This report concerns a class II aldolase/adducin family protein from Microbacteriaceae and a small helical binder modelled against it.

Target: MIPAHIEHIVRTQIVQTCRRLQDEGLVVGTAGNVSVRLDDGILITPSATAYETMDEDDICAVADDGRAIDPPQSPSSELGLHLAAYAASPSANAVVHFHGRWSCAAAACIADALPIIHYYAARLDAPVAVVPYAHFGSPELAASVGGALTTRRAVLMANHGATVTGRTLKEAFENARLLEWLCRLHIDSGASGKRLVLSDADAGVVAETYARRESKGRSR

Starting binder: SNDGEASPEQTKKMKKLFKEYEEENDSSVKLTDKEKDMVIKVLAKAGLVSDDPEKNKEAVAEVYKALA

Co-folded model of the target and the binder:
Amino acid sequence: MIPAHIEHIVRTQIVQTCRRLQDEGLVVGTAGNVSVRLDDGILITPSATAYETMDEDDICAVADDGRAIDPPQSPSSELGLHLAAYAASPSANAVVHFHGRWSCAAAACIADALPIIHYYAARLDAPVAVVPYAHFGSPELAASVGGALTTRRAVLMANHGATVTGRTLKEAFENARLLEWLCRLHIDSGASGKRLVLSDADAGVVAETYARRESKGRSR
Amino acid sequence: SNDGEASPEQTKKMKKLFKEYEEENDSSVKLTDKEKDMVIKVLAKAGLVSDDPEKNKEAVAEVYKALA
């Protein structure tokens, strides 16, 4: 009784996050999907459902083994990459897969990793990898995304889009916005012909600074 | 920043808000201490537990609305 009612609150947060993704240009059509991990499985967006008409009852419950529990409509066709992300990142409790314009542009022109041209990339455990193209919904795509997310909170998917993790749904949404912003910086700076790129050492110092601030706020 | 877990201090503050809501609204639903722990865990994973008392009050109100 209590778990089912509280689960509804999480369903509402997923629907609201999807609408914010759409409003901020991070999805095109029905592309994109959002999930939250709970103790006994995940809640994930359905396949092929318009965000403007989606409600809490459309959100799918999926067991840890990928079996759909509720509702009878199919979960997202990218369920596999959500499960792979959760397997790769034990601290992740939310996954956002999105097709932001600038993330897609970066994923169309970068082969290995997004160059670190702004120190905020350290919040994503930069550098953000670009995994090779594979068919949407395929086990190959899920494996590539999962592999990249073992040490990172974000991945670009060549010729496709992006996937991010968060310890909460709010953090995952903010990471999606941050990745889109970093990708826009990359594209916009390309006209200059050369970018100043932070070393891994400098990025590492920033990451350590964020970790210390988070520990102090975590005593919070 | 949300790490998906409520700190002991946040948990204590949230439990106080649950008690205050039940008393102020004459709630027919009363949560046990263990039920409050379970609810706080789920809210924290969703990013609904913070240091902002007004946001926390809104989250508590949504819990009782969902249970009604």
């Amino acid at each position: 009784m209590i778990p089912a009612h509280i689960e509804h609150i999480v369903r509402t947060q997923i629907v609201q996050t999807c609408r914010r993704l759409q409003d901020e240009g991070l999805v095109v059509g029905t592309a994109g999907n959002v999930s939250v991990r709970l103790d006994d499985g995940i809640l994930i967006t359905p396949s092929a459902t318009a965000y403007e008409t989606m409600d809490e009852d459309d959100i799918c419950a999926v067991a840890d083994d990928g079996r759909a529990i509720d509702p009878p409509q199919s979960p997202s066709s990218e369920l596999g990459l959500h499960l792979a992300a959760y397997a790769a990142s034990p601290s992740a409790n939310a996954v956002v897969h999105f097709h932001g314009r600038w993330s897609c542009a970066a994923a169309a022109c970068i082969a290995d990793a997004l160059p670190i041209i702004h120190y905020y990339a350290a919040r994503l455990d930069a550098p953000v990898a670009v995994v090779p193209y594979a068919h949407f919904g395929s086990p190959e795509l899920a494996a590539s995304v999962g592999g990249a997310l073992t040490t990172r909170r974000a991945v670009l998917m060549a010729n496709h889009g992006a996937t991010v993790t968060g310890r909460t749904l709010k953090e995952a949404f903010e990471n999606a916005r941050l990745l889109e912003w970093l990708c826009r910086l990359h594209i916009d700076s390309g006209a200059s012909g050369k970018r100043l790129v932070l070393s891994d050492a400098d990025a590492g110092v920033v990451a350590e600074t964020y970790a210390r601030r988070e520990s102090k706020g975590r005593s919070r | 920043s949300n790490d998906g877990e409520a700190s002991p201090e946040q948990t204590k503050k949230m439990k106080k808000l649950f008690k205050e809501y039940e008393e102020e609204n004459d709630s027919s639903v009363k949560l046990t201490d263990k039920e409050k722990d379970m609810v706080i865990k789920v809210l924290a994973k969703a990013g609904l537990v913070s240091d902002d008392p007004e946001k926390n009050k809104e989250a508590v109100a949504e819990v009782y609305k969902a249970l009604a």

All structures and outcomes here were computed, not measured: each change was judged by how a structure prediction model rated the resulting interface against that of the parent, the best design so far.

## Candidate 1: Val42 to Ile and Leu48 to Phe

The parent was the starting design. Val42, on the binder's second helix, packed against the target's Ile6, and Leu48, in the loop after that helix, packed against Gln13. Both changes kept the side chains hydrophobic but enlarged them. The predicted affinity class for the pair was unaltered, and the parent was kept. Neither new side chain was placed confidently, so the contacts do not explain the result.

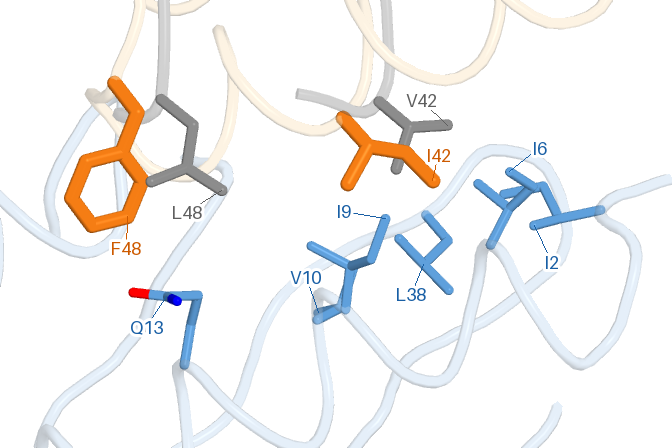
Close-up of Val42 to Ile and Leu48 to Phe, with old side chains gray, new ones orange and the target's Ile2, Ile6, Ile9, Val10, Gln13 and Leu38 blue. Dashes in these pictures mark polar contacts in a single prediction; only those that persist from model to model count as bonds in the text.

## Candidate 2: Lys45 to Ala and Leu67 to Met

Lys45, on helix 2, formed a salt bridge with the target's Asp39 and packed on Asn93. Leu67, near the end of helix 3, packed on Ile2 and His5. The predicted binding call was weakened relative to the parent, which stayed in place. Neither replacement had a reliable position. Alanine is too short and uncharged to replace lysine's contacts, which may have contributed, but the two changes were not separated.

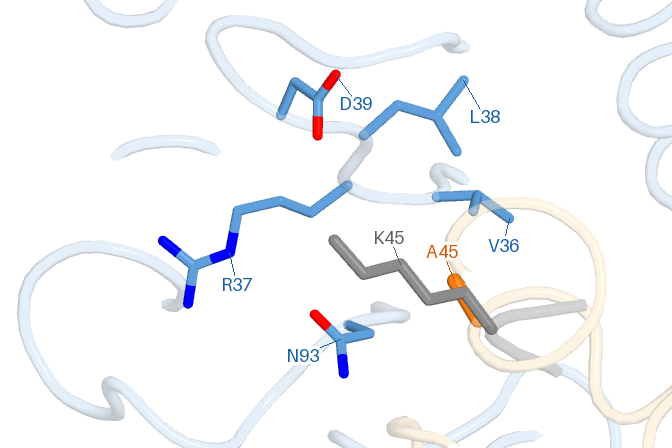
Close-up of Lys45 to Ala beside the target's Val36, Arg37, Leu38, Asp39 and Asn93.

## Candidate 3: Asp3 to Asn and Ala46 to Leu

Asp3, in the binder's N-terminal loop, packed on the target's Arg167 and Arg218 and formed a salt bridge with Arg218. Ala46, on helix 2, made only marginal contact with Val10, Thr168, Leu169 and Lys170. Scored together, the changes earned a predicted verdict of large gain, and the candidate became the new parent. Leu46 now packed on Val10, Gln13 and Leu169, with a backbone-to-backbone hydrogen bond to Lys170. Asn3 kept only a light touch on Arg167, while the backbone of Asn2 gained a hydrogen bond to it. The larger hydrophobic surface of leucine probably helped, though this pair alone could not prove it.

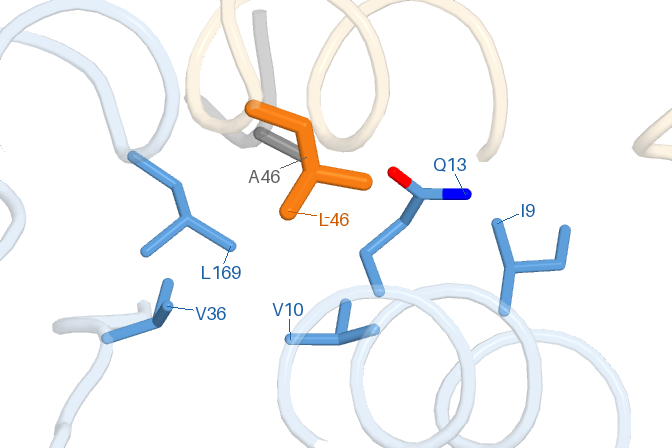
Close-up of Ala46 to Leu beside the target's Ile9, Val10, Gln13, Val36 and Leu169.

## Candidate 4: Met38 to Gln

Met38, on helix 2, packed on the target's Pro3 and Ile6. Glutamine is of similar length but polar. The affinity class was predicted to be unaltered, and the parent was retained. Gln38 packed on the same two residues, suggesting that reach mattered more here than a fully hydrophobic side chain.

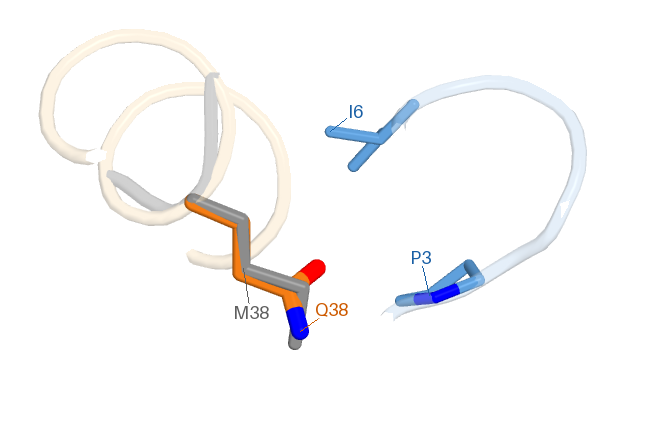
Close-up of Met38 to Gln beside the target's Pro3 and Ile6.

## Candidate 5: Asn2 to His and Leu48 to Phe

The backbone of Asn2 held a hydrogen bond to the target's Arg167, and Leu48 packed on Gln13. The predicted binding call was unchanged relative to the parent, which was kept. His2 lost the hydrogen bond and only grazed Arg167 and Thr168, whereas Phe48 still packed on Gln13. That preserved packing may explain part of the tolerance.

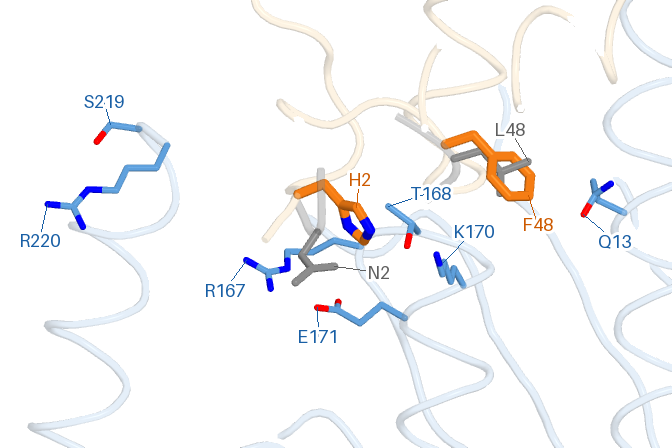
Close-up of Asn2 to His and Leu48 to Phe beside the target's Gln13, Arg167, Thr168, Lys170, Glu171, Ser219 and Arg220.

## Candidate 6: Asn3 to Gln and Leu46 to Thr

Asn3 lightly touched the target's Arg167, while Leu46 packed on Val10, Gln13 and Leu169. Scored as a pair, these changes drew a predicted verdict of loss, and the parent stood. Gln3 gained a hydrogen bond to Arg167 and packed on it, but the backbone bond from Asn2 disappeared. Thr46 kept its backbone bond to Lys170 and its contacts with Val10 and Gln13, but no longer packed on Leu169. Threonine's smaller, more polar side chain is a plausible cause, although the pair was not separated.

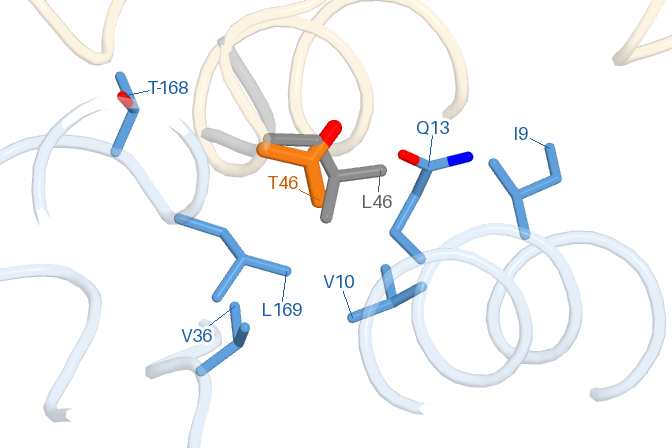
Close-up of Leu46 to Thr beside the target's Ile9, Val10, Gln13, Val36, Thr168 and Leu169.

## Candidate 7: Asn3 to Glu and Lys45 to Leu

Asn3 again began with its slight contact to Arg167. Lys45 formed a salt bridge with the target's Asp39, packed on Asn93 and shared a backbone-to-backbone hydrogen bond with Leu169. The affinity class for this pair was predicted to be unaltered, so the parent was kept. Glu3 formed a salt bridge with Arg167 but lay near the like-charged Glu171 and Glu214. Leu45 lost the salt bridge to Asp39 yet kept its packing on Asn93 and its backbone bond. Gains and losses of charge pairing may have offset one another.

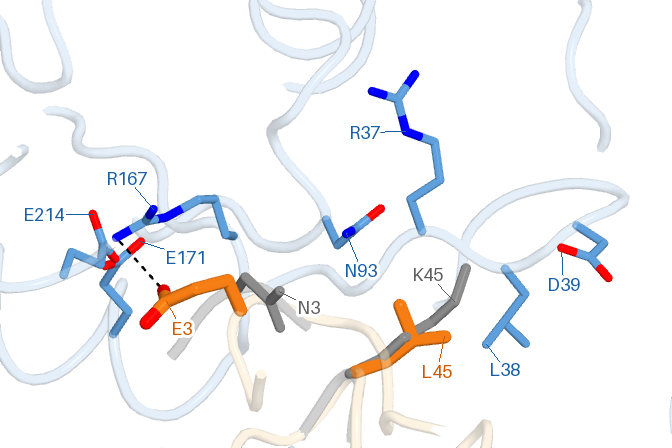
Close-up of Asn3 to Glu and Lys45 to Leu beside the target's Arg37, Leu38, Asp39, Asn93, Arg167, Glu171 and Glu214.

## Candidate 8: Asn2 to Asp and Ser7 to Thr

Asn2 contributed its backbone hydrogen bond to the target's Arg167; Ser7, in the same N-terminal loop, had no steady target contact. The predicted binding call was unchanged relative to the parent, which remained. Asp2 kept the backbone bond, and Thr7 also made no steady contact. The new negative charge brought no visible additional pairing with Arg167, consistent with the flat result.

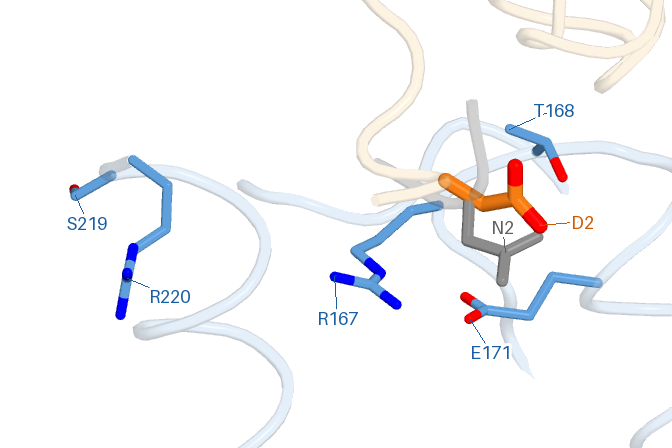
Close-up of Asn2 to Asp beside the target's Arg167, Thr168, Glu171, Ser219 and Arg220.

## Candidate 9: Gly47 to Glu

Gly47, in the loop directly after helix 2, lightly touched the target's Thr168 and Lys170. The scored change received a predicted verdict of large loss, and the parent was kept. Glu47 did gain a hydrogen bond to Thr168 and packed on both residues, and Lys45 gained a bond to the backbone of Arg37. However, the backbone bonds from Asn2 to Arg167 and from Leu46 to Lys170 were lost. Replacing glycine with a much bulkier residue probably disturbed the neighboring fit.

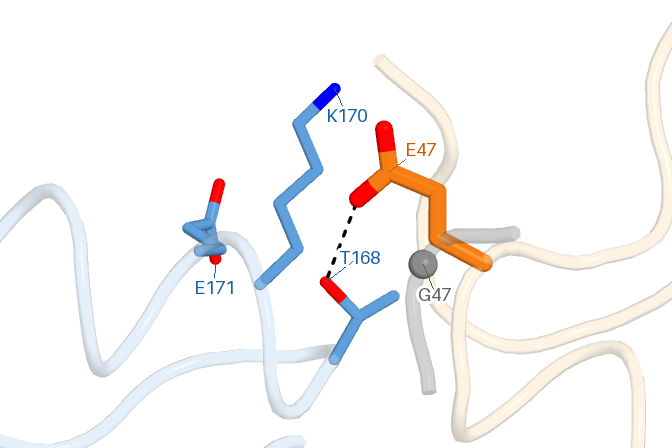
Close-up of Gly47 to Glu beside the target's Thr168, Lys170 and Glu171.

## Candidate 10: Leu46 to Arg

Leu46 packed on the target's Val10, Gln13 and Leu169 and held its backbone bond to Lys170. The affinity class was predicted to be severely compromised, and the parent was retained. Arg46 had no dependable placement. Its positive charge was probably a poor match for a site lined by Val10 and Leu169, with the positively charged Lys170 nearby.

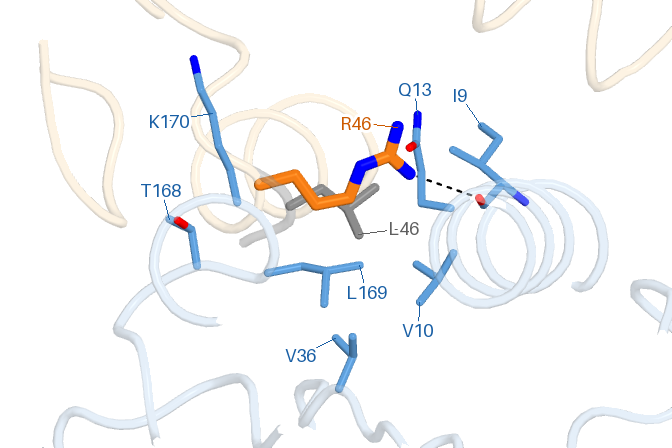
Close-up of Leu46 to Arg beside the target's Ile9, Val10, Gln13, Val36, Thr168, Leu169 and Lys170.

## Candidate 11: Ala66 to Ile

Ala66, near the end of helix 3, made only slight contact with the target's His8, Ile9 and Thr12. The predicted binding call was improved relative to the parent, and this candidate took its place. Ile66 packed on Ile9 and Thr12, probably because its larger hydrophobic side chain covered more of the surface that alanine had scarcely reached.

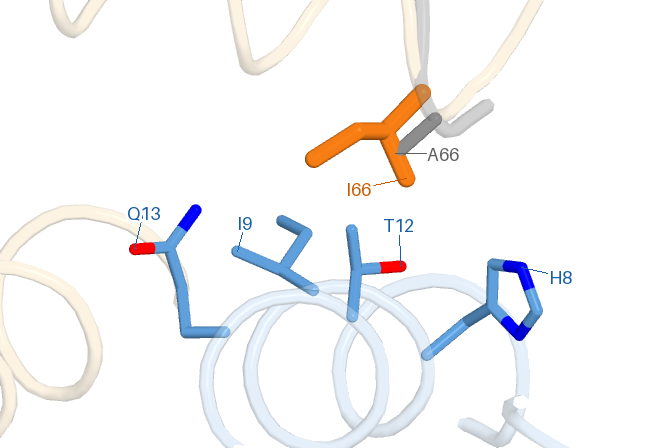
Close-up of Ala66 to Ile beside the target's His8, Ile9, Thr12 and Gln13.

## Candidate 12: Leu48 to Arg

Leu48 packed on the target's Gln13 from the loop after helix 2. Scoring this change gave a neutral predicted verdict, and the parent stood. Arg48 had only slight contact with Gln13. Because Gln13 is polar, a hydrophobic partner may not be essential there.

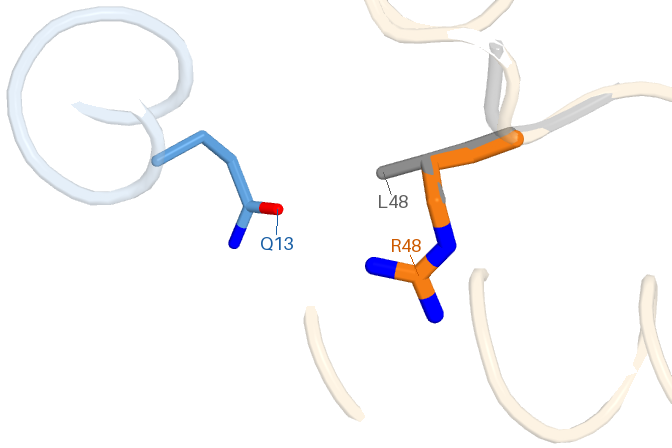
Close-up of Leu48 to Arg beside the target's Gln13.

## Candidate 13: Leu43 to Val and Asp51 to Glu

Leu43, on helix 2, and Asp51, in the following loop, made marginal contact with the target's Ile9 and Gly217, respectively. The affinity class for the pair was predicted to be unaltered, and the parent was kept. Val43 still only brushed Ile9. Glu51, one carbon longer than aspartate, packed on Arg218, but Lys45 lost its hydrogen bond to Asn93. These small shifts may have balanced.

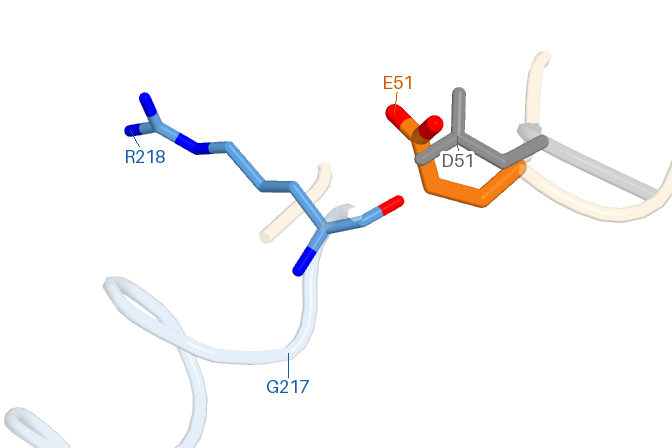
Close-up of Asp51 to Glu beside the target's Gly217 and Arg218.

## Candidate 14: Asn2 to Ser

Asn2 again supplied a backbone hydrogen bond to the target's Arg167. The predicted binding call was unchanged relative to the parent, which remained. Ser2 preserved that bond, as expected if the side chain contributes little.

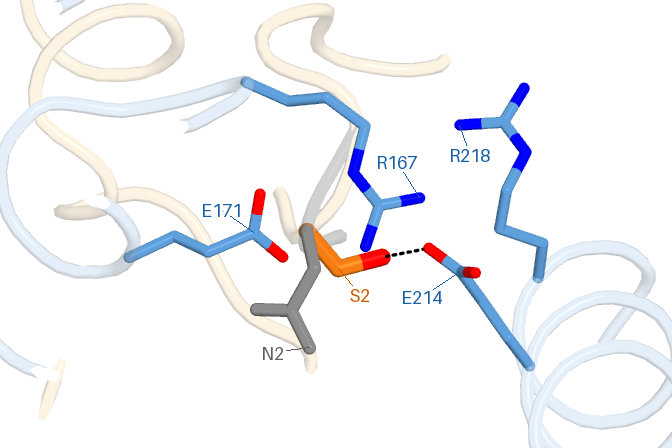
Close-up of Asn2 to Ser beside the target's Arg167, Glu171, Glu214 and Arg218.

## Candidate 15: Asn3 to Asp

Asn3 lightly touched the target's Asn93 and Arg167. Scored alone, the return to aspartate gave a neutral predicted verdict, and the parent was kept. Asp3 made the same slight contacts, without the salt bridge seen in the starting design. This suggests that the large gain in candidate 3 came mainly from Leu46.

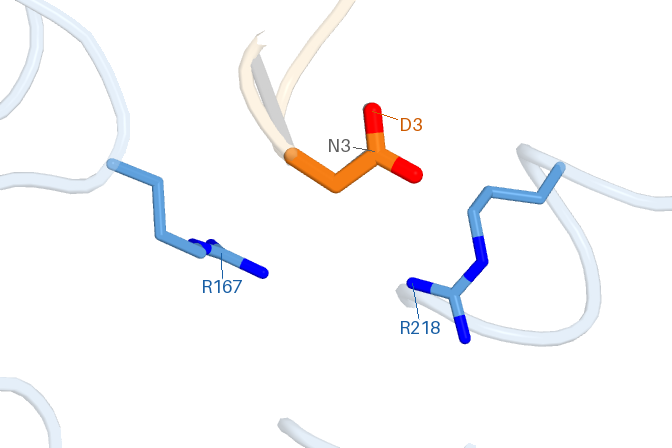
Close-up of Asn3 to Asp beside the target's Arg167 and Arg218.

## Candidate 16: Val39 to Thr

Val39, on helix 2, packed on the target's Ile6 and Ile9. The affinity class was predicted to be unaltered, and the parent was kept. Thr39 only skimmed both isoleucines. Threonine is close to valine in size, which may explain why its added polarity was tolerated.

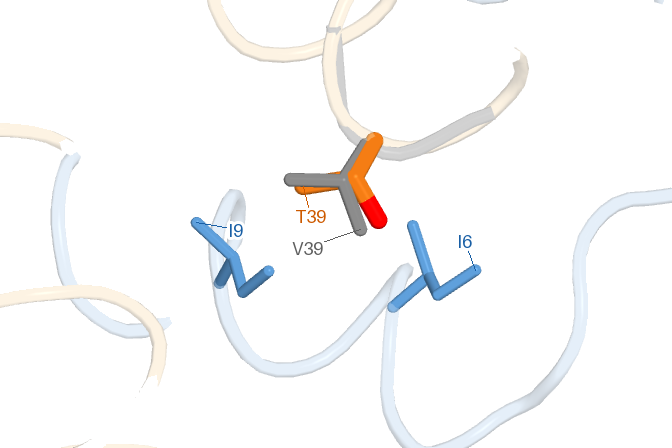
Close-up of Val39 to Thr beside the target's Ile6 and Ile9.

## The best design

The best design was candidate 11, carrying Asp3 to Asn, Ala46 to Leu and Ala66 to Ile. Its binding was predicted to be far better than that of the starting design.

Final binder: SNNGEASPEQTKKMKKLFKEYEEENDSSVKLTDKEKDMVIKVLAKLGLVSDDPEKNKEAVAEVYKILA

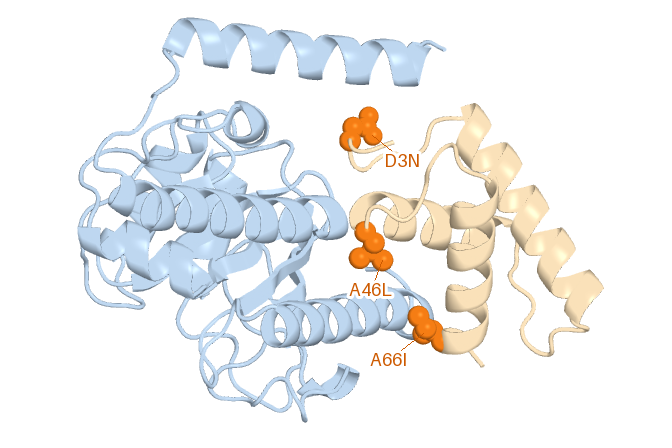
The whole final complex, with the target pale blue, the binder pale orange and the side chains that differ from the start shown as orange spheres.

## What this target wants from a binder

The predictions favor a well-filled hydrophobic contact at two binder positions. Position 46 should carry leucine, facing the target's Val10, Gln13 and Leu169; arginine was strongly disfavored, and threonine fared worse in a paired change. Position 66 favors isoleucine over alanine, against Ile9 and Thr12. Position 47 is best left as glycine, since glutamate was costly despite gaining contacts.

At position 45, a long side chain that packs on Asn93 appears useful: leucine was tolerated alongside another change, while alanine appeared in a weaker pair. The salt bridge to Asp39 therefore seems dispensable, though neither change was tested alone. Whether Leu67 matters remains unresolved.

Positions 2, 3, 38, 39 and 48 tolerated varied side chains, so they offer freedom more than obvious gains. Around Arg167, added charge or hydrogen bonding brought no predicted improvement. The clearest guidance is to fill thin hydrophobic contacts, keep charge away from position 46 and avoid bulk at position 47.